The target is a PilZ domain protein from Paenibacillus.

Target sequence: MNIGEGDDADFAYLRHLQTEREKNQHRHFFRVALEIELKLQPKPADRAAGKDEPLVLTTLDISGGGLSFLCPDPLEPSKEVQGSVYLRTNIHQKHIPFTGKIISCTRHTDQKYRIALKFVEIKDTFRSDIIRFCLYKQTEMRNKFKNYPI

Starting minibinder sequence: SLDDHLRELDRIDRELDSIPEEFSGGEEYSASQLRQHVAFARENVEAAKRRRAAGEPPAAPAGDEVSAEGIPLVIKAIQEMVREIKAQARPVQ

Predicted structure:
């Protein structure tokens, strides 16, 4: 019974770290506060009812692991959604399709919900495109301070 | 490992030293901007090392910080941009 007591404590600590990491997967990537065009596909029930137009929204922030946005309707945590973001720079224009999982939905105002999702299906090249876009925009924002000294 | 990431960032910095500061593959991929991306990645590797040494959980805070798991993807993105800027440097015939 005494063998591995210290190892058991270390193992439990490592399991705790893994569990926290899994809960915070969307936080593994740096996020940039960016307003980007976001389209979410309607729910299957809405499509069956003839509501097949995508929801056109705008992000609050985006990272290689997910994004957040304001939405007039709540979306249930743990549900998966199909969507896309439109990345536009002077030299790049690309629609990035993804499957996301809703990780939080909190009331922002009486009329809006703040919703976060993580990407659960996205091609590696598209994830890299998002990360490069975020790096570019982050540097652009930091350089604005350089151009307008306080 | 985190030290492996630091060595790769050092290698990228040395690779960028061979590119003139005024040279750019485009508005979005200047050599100066790539140095800023390397510095950003280094800051996050050093922060992750400090958290590990202090026994803190390796969770990334909100905002512009990158976790230990995200660092390789940032480095890969920087490597891709360096490759692109070098490819846009046209060889003299």
């Amino acid at each position: 019974m005494n063998i591995g007591e210290g190892d058991d404590a270390d193992f439990a600590y490592l399991r705790h770290l893994q569990t926290e990491r899994e809960k915070n997967q969307h936080r593994h990537f740096f996020r940039v506060a960016l307003e980007i065009e976001l389209k979410l596909q309607p729910k299957p029930a809405d499509r069956a009812a003839g509501k097949d137009e995508p929801l056109v929204l705008t992000t609050l922030d985006i990272s290689g692991g997910g994004l957040s946005f304001l939405c007039p309707d709540p979306l249930e945590p743990s549900k998966e959604v199909q969507g896309s973001v439109y990345l536009r720079t002077n030299i790049h224009q690309k629609h990035i399709p993804f499957t996301g999982k809703i990780i939080s939905c909190t009331r922002h105002t009486d009329q809006k919900y703040r919703i976060a999702l993580k990407f659960v299906e996205i091609k590696d090249t598209f994830r890299s495109d998002i990360i490069r876009f975020c790096l570019y925009k982050q540097t652009e924002m930091r350089n604005k301070f350089k151009n307008y000294p306080i | 490992s985190l030290d492996d990431h630091l060595r790769e960032l050092d290698r990228i910095d040395r690779e960028l030293d061979s590119i003139p500061e005024e040279f750019s593959g485009g508005e979005e991929y200047s050599a100066s901007q790539l140095r800023q991306h390397v510095a950003f990645a280094r800051e996050n590797v050093e922060a992750a090392k400090r958290r590990r040494a202090a026994g803190e959980p390796p969770a990334a805070p909100a905002g512009d910080e990158v976790s230990a798991e995200g660092i390789p993807l940032v480095i890969k993105a920087i490597q891709e941009m360096v490759r692109e800027i070098k490819a846009q440097a046209r060889p003299v015939q």

All structures and binding effects described here are computational predictions, not measurements.

The first mutant carries E69->M, in the binder's third helix, where the glutamate rests against target H28. It is predicted to bind about as tightly as the starting sequence, which remains the working design. Methionine lies against the same histidine, suggesting that this contact does not require a negative charge. Elsewhere, binder E27 loses its hydrogen bond to target N90.

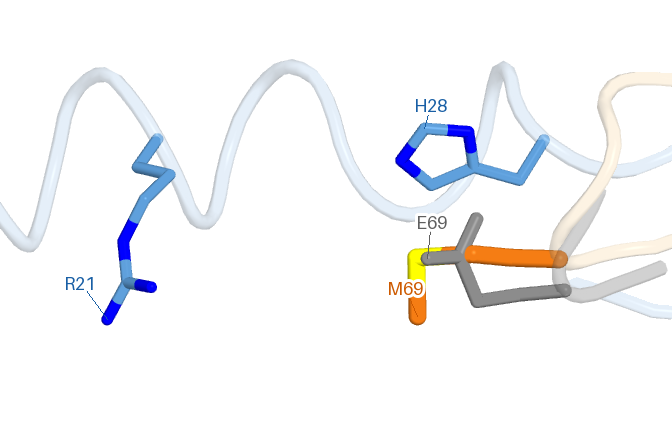
E69->M beside target R21 and H28, with the old side chain in gray, the new one in orange and target residues in blue. Dashes in these pictures mark polar contacts in a single prediction; only those that persist from model to model count as bonds in the text.

E80->N shortens and neutralizes a third-helix residue that hydrogen-bonds to target S128. Applied to this binder, the mutation is predicted to be neutral, and it is not kept. Asparagine only grazes S128, and binder E28 loses contact with target I91. The bond to the serine appears to contribute little, perhaps because water can replace it.

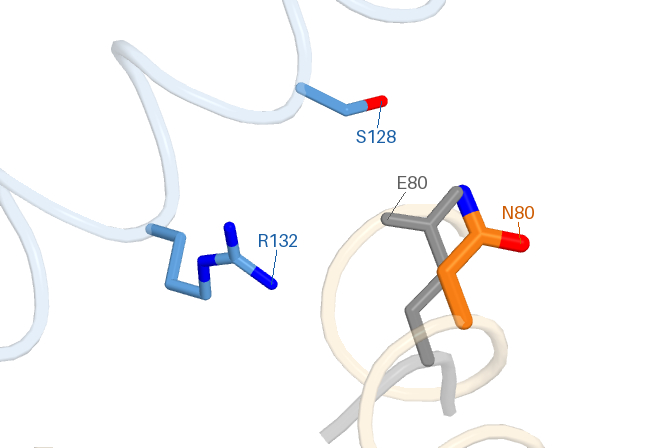
E80->N with target S128 and R132.

A77->Y places a large aromatic ring in the third helix, where alanine sits against target I131. It is expected to hurt binding and is set aside. The mutant cannot be placed reliably on the target, so its contacts are unknown, but a space suited to a methyl group may be too small for tyrosine.

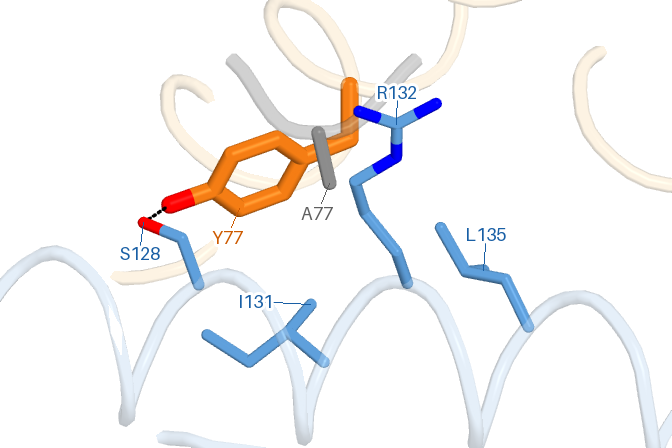
A77->Y with target S128, I131, R132 and L135.

S67->D + M81->L alters a loop serine that touches target H28 and hydrogen-bonds to its backbone, together with a third-helix methionine lying against target R132. For this mutant, predicted affinity declines, and neither mutation is retained. No dependable binding arrangement emerges. Aspartate cannot donate a hydrogen bond as serine does, and leucine is less flexible than methionine, but their effects cannot be separated.

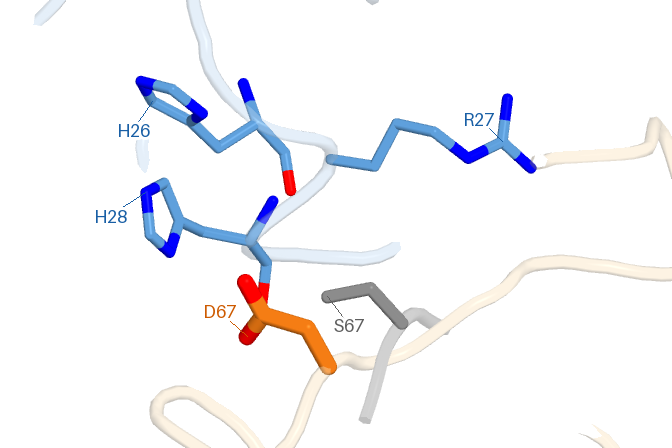
S67->D with target H26, R27 and H28.

E28->R + D64->E changes two acidic loop residues. Binder E28 hydrogen-bonds to target T89 and H92 and lies against T89, I91 and Y136, while binder D64 forms a salt bridge with target R142. Computed binding is on par with the working design, which stays unchanged. The binder shifts, leaving its R28 only brushing target I91 and Y136, and its E64 in marginal contact with target F30, R31 and Q138. Hydrogen bonds from binder E27 to target N90 and from binder S67 to the target H28 backbone also disappear. The contacts do not explain why these losses are tolerated.

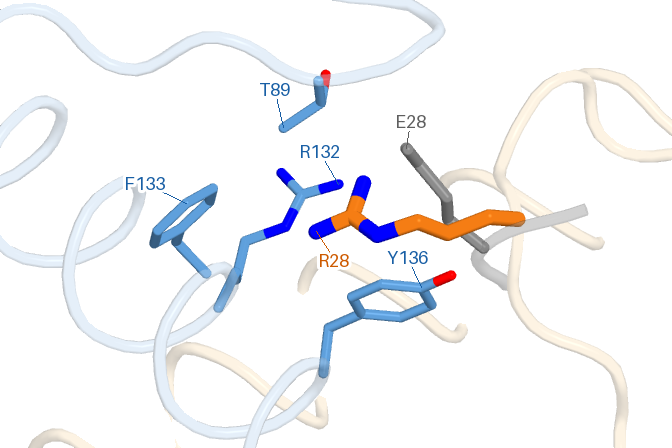
E28->R with target T89, R132, F133 and Y136, the old binder superimposed on the new pose.

V74->S puts a small polar residue in the third helix, where valine meets target F30 and L135. In this binder, the mutation is predicted to be strongly detrimental, and valine stays. The mutant has no well-defined position on the target. A likely reason is that serine leaves these hydrophobic residues poorly covered and brings a hydroxyl to side chains that cannot hydrogen-bond with it.

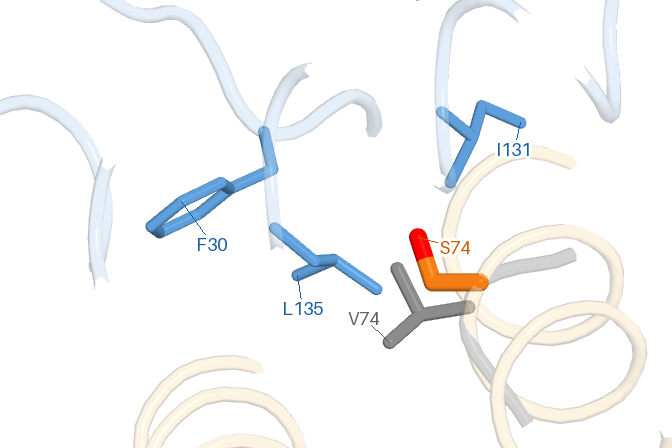
V74->S with target F30, I131 and L135.

H37->Y concerns the second helix, where histidine contacts target L135 and T139 and hydrogen-bonds to the threonine. It is expected to help binding, and the mutant becomes the working design. Tyrosine gives up the hydrogen bond but keeps both packing contacts and also reaches target Y136. Broader coverage of this target helix by the larger side chain probably outweighs the lost polar interaction.

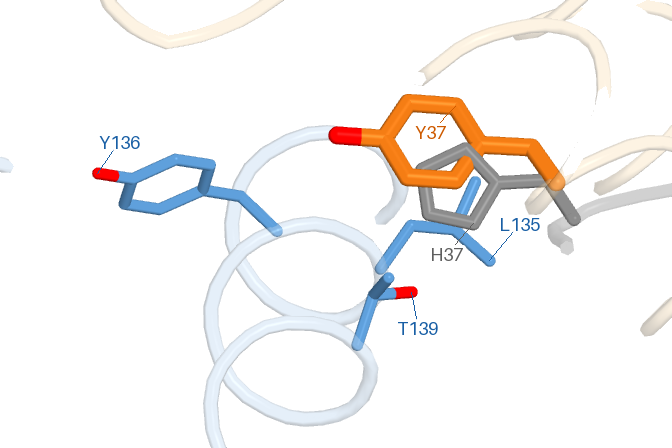
H37->Y with target L135, Y136 and T139.

A77->Y is now made with binder Y37 in place, again replacing the alanine next to target I131. Modelled affinity declines sharply, and alanine is retained. Once more, no reliable complex is obtained. A loss in both backgrounds supports the inference that this position lacks room for a bulky ring.

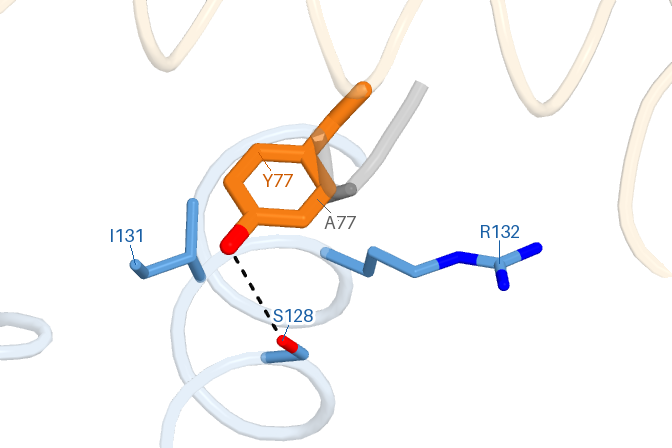
A77->Y with target S128, I131 and R132.

L73->F exchanges a third-helix leucine, which rests on target F29, for an aromatic residue. The mutant is predicted to bind far more tightly than the working design and takes its place. Phenylalanine keeps the F29 contact and extends to target R127, plausibly because a flat ring can lie against both another ring and the long arginine side chain. The gain comes although binder S67 loses a hydrogen bond to the target H28 backbone and binder E80 loses a salt bridge it had been making with target R132.

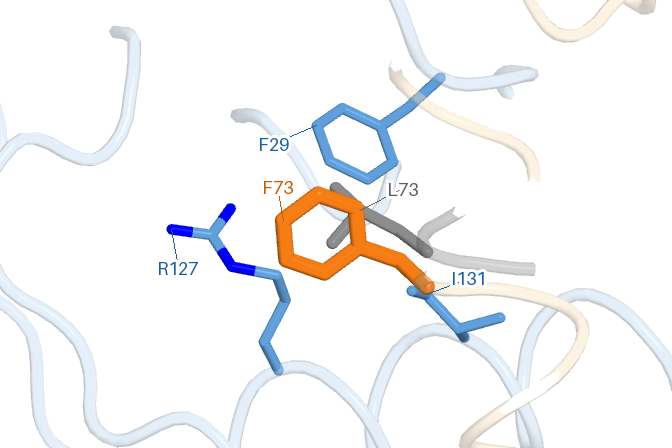
L73->F with target F29, R127 and I131.

F40->Y adds a hydroxyl to a second-helix ring nestled among target F30, L135 and Q138. Applied to this binder, it is predicted to be highly detrimental, and it is discarded. Tyrosine touches the same residues, and binder D64 even gains contact with target Q138, so the contacts do not account for the result. One possibility is that the hydroxyl is shielded from water without finding a partner.

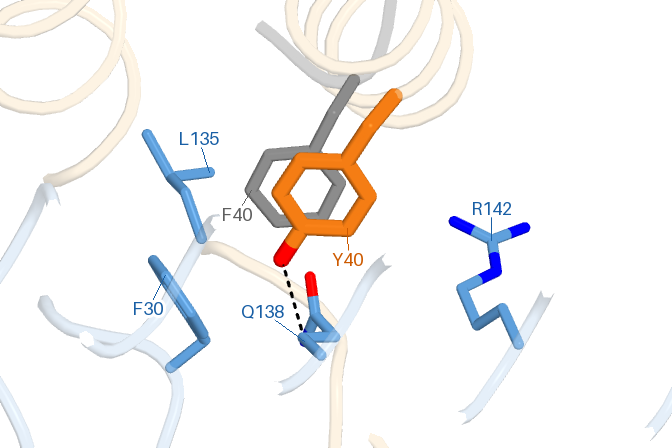
F40->Y with target F30, L135, Q138 and R142.

S67->L replaces the loop serine, which at this stage touches target H28 and holds it through both a side-chain and a backbone-to-backbone hydrogen bond. The mutation is expected to hurt binding and is not carried forward. The binder shifts, and leucine makes only glancing contact with target R27. Binder G70 gains a backbone bond to target H28 and binder E80 a salt bridge to target R132, but binder Q36 no longer lies against target T139, and binder G63 loses its backbone bond to target R31. A small hydrogen-bonding side chain may be what keeps this loop in register.

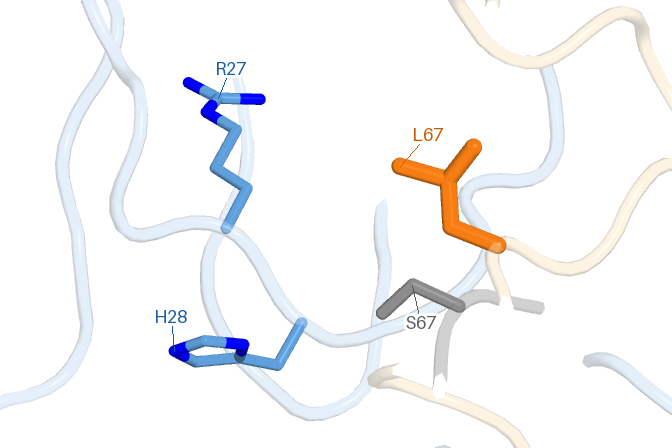
S67->L with target R27 and H28.

F73->V substitutes a short branched side chain for the ring that contacts target F29 and R127. For this mutant, computed affinity falls, so phenylalanine stays. Valine touches target F29 and I131 but does not reach R127. As in the preceding mutant, binder E80 regains its salt bridge, while binder Q36 loses its packing contact and G63 its backbone bond. With both leucine and valine faring worse than phenylalanine, the site seems to reward reach and aromatic surface beyond simple hydrophobicity.

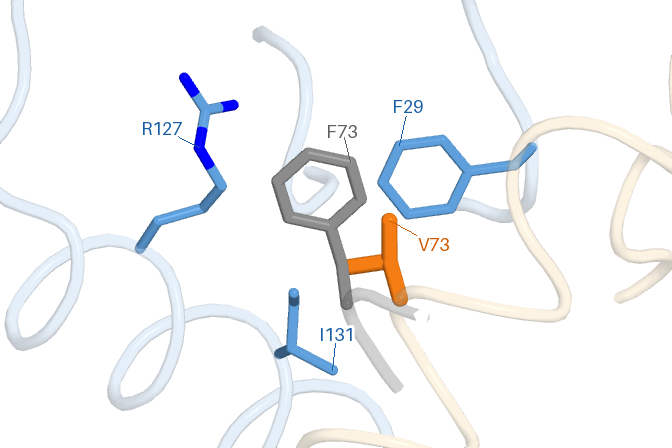
F73->V with target F29, R127 and I131.

D64->N + V74->I changes the loop aspartate, now only loosely touching target F30, R31, Q138 and R142, and the third-helix valine, now resting on target L135. The mutant is predicted to bind more tightly than the working design, and both mutations are adopted. Asparagine lies against target F30 and hydrogen-bonds to Q138 and the R31 backbone, while isoleucine spans target F30 and L135. Binder V66 gains contact with target H28 and F29, binder S67 moves its backbone bond from target H28 to R27, and binder G63 releases target R31. An amide can donate hydrogen bonds that a carboxylate cannot, and isoleucine offers more nonpolar surface, so either mutation or both could be responsible.

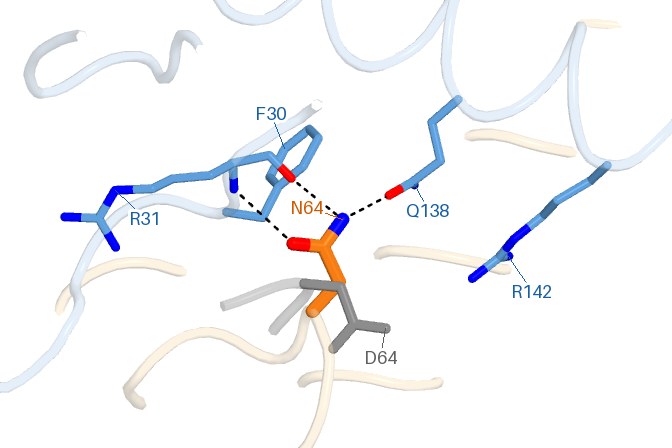
D64->N with target F30, R31, Q138 and R142.

E43->S replaces a second-helix glutamate that forms a salt bridge with target R142. In this binder, the mutation is predicted to be beneficial, and it joins the working design. Serine makes no persistent contact with the target. Elsewhere, binder A60 comes to lie against target N24 and Q25, and binder P61 against Q25, while binder N64 leaves target F30 and binder K76 loses a salt bridge to target D124. The benefit is probably indirect, perhaps from letting the loop settle differently.

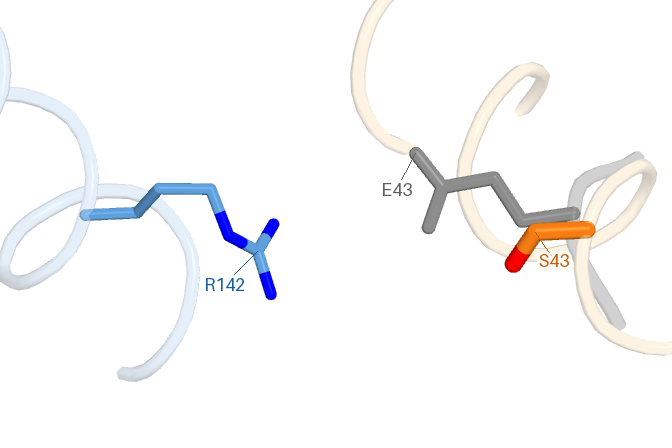
E43->S with target R142.

F40->Y + E84->F alters the ring among target F30, L135 and Q138 and a third-helix glutamate that forms a salt bridge with target R132. The pair is expected to hurt binding greatly and is rejected. No trustworthy arrangement of the complex is found. Because F40->Y was very damaging alone, it may suffice to explain the result, and the effect of E84->F remains unresolved.

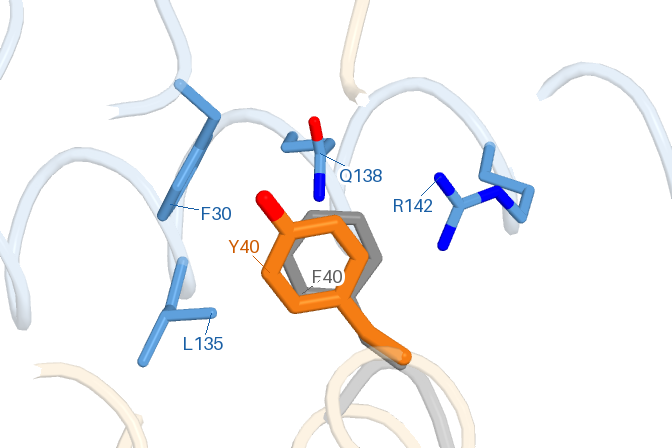
F40->Y with target F30, L135, Q138 and R142, the mutant superimposed on the earlier design's pose.

The best design overall carries H37->Y + E43->S + D64->N + L73->F + V74->I. It is predicted to bind far better than the starting minibinder, and its interface is modelled with confidence.

Final sequence: SLDDHLRELDRIDRELDSIPEEFSGGEEYSASQLRQYVAFARSNVEAAKRRRAAGEPPAAPAGNEVSAEGIPFIIKAIQEMVREIKAQARPVQ

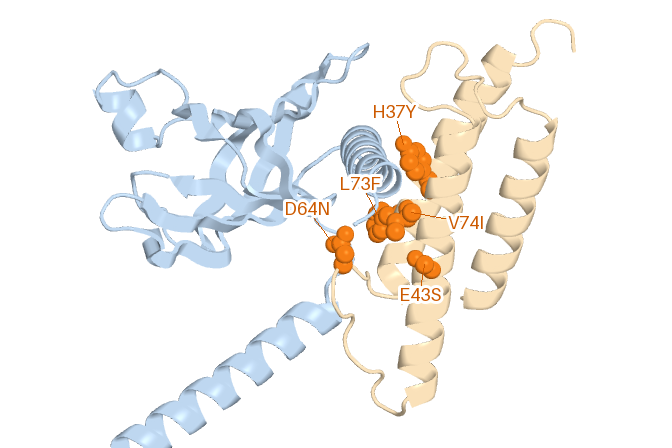
The whole final complex, with the target in pale blue, the binder in pale orange and side chains that differ from the start as orange spheres.

The predictions favor a binder that covers target F29, F30, I131, L135 and Y136 with closely fitted, largely nonpolar side chains. On the second helix, this means tyrosine at position 37, reaching target Y136, and phenylalanine at 40. On the third, it means phenylalanine at 73, spanning target F29 and R127, a branched hydrophobic residue at 74 and a small one such as alanine at 77.

In the binder's loop, the predictions favor compact hydrogen-bonding residues: serine at 67 and asparagine at 64, the latter supported only in combination with I74. They also prefer serine to glutamate at 43, so a salt bridge is not always worth preserving, although the one from binder E84 to target R132 remains. Positions 69 and 80 tolerate the uncharged replacements tried. The changes to avoid are an added hydroxyl at 40, leucine at 67, a short side chain at 73, a small polar residue at 74 and a bulky ring at 77.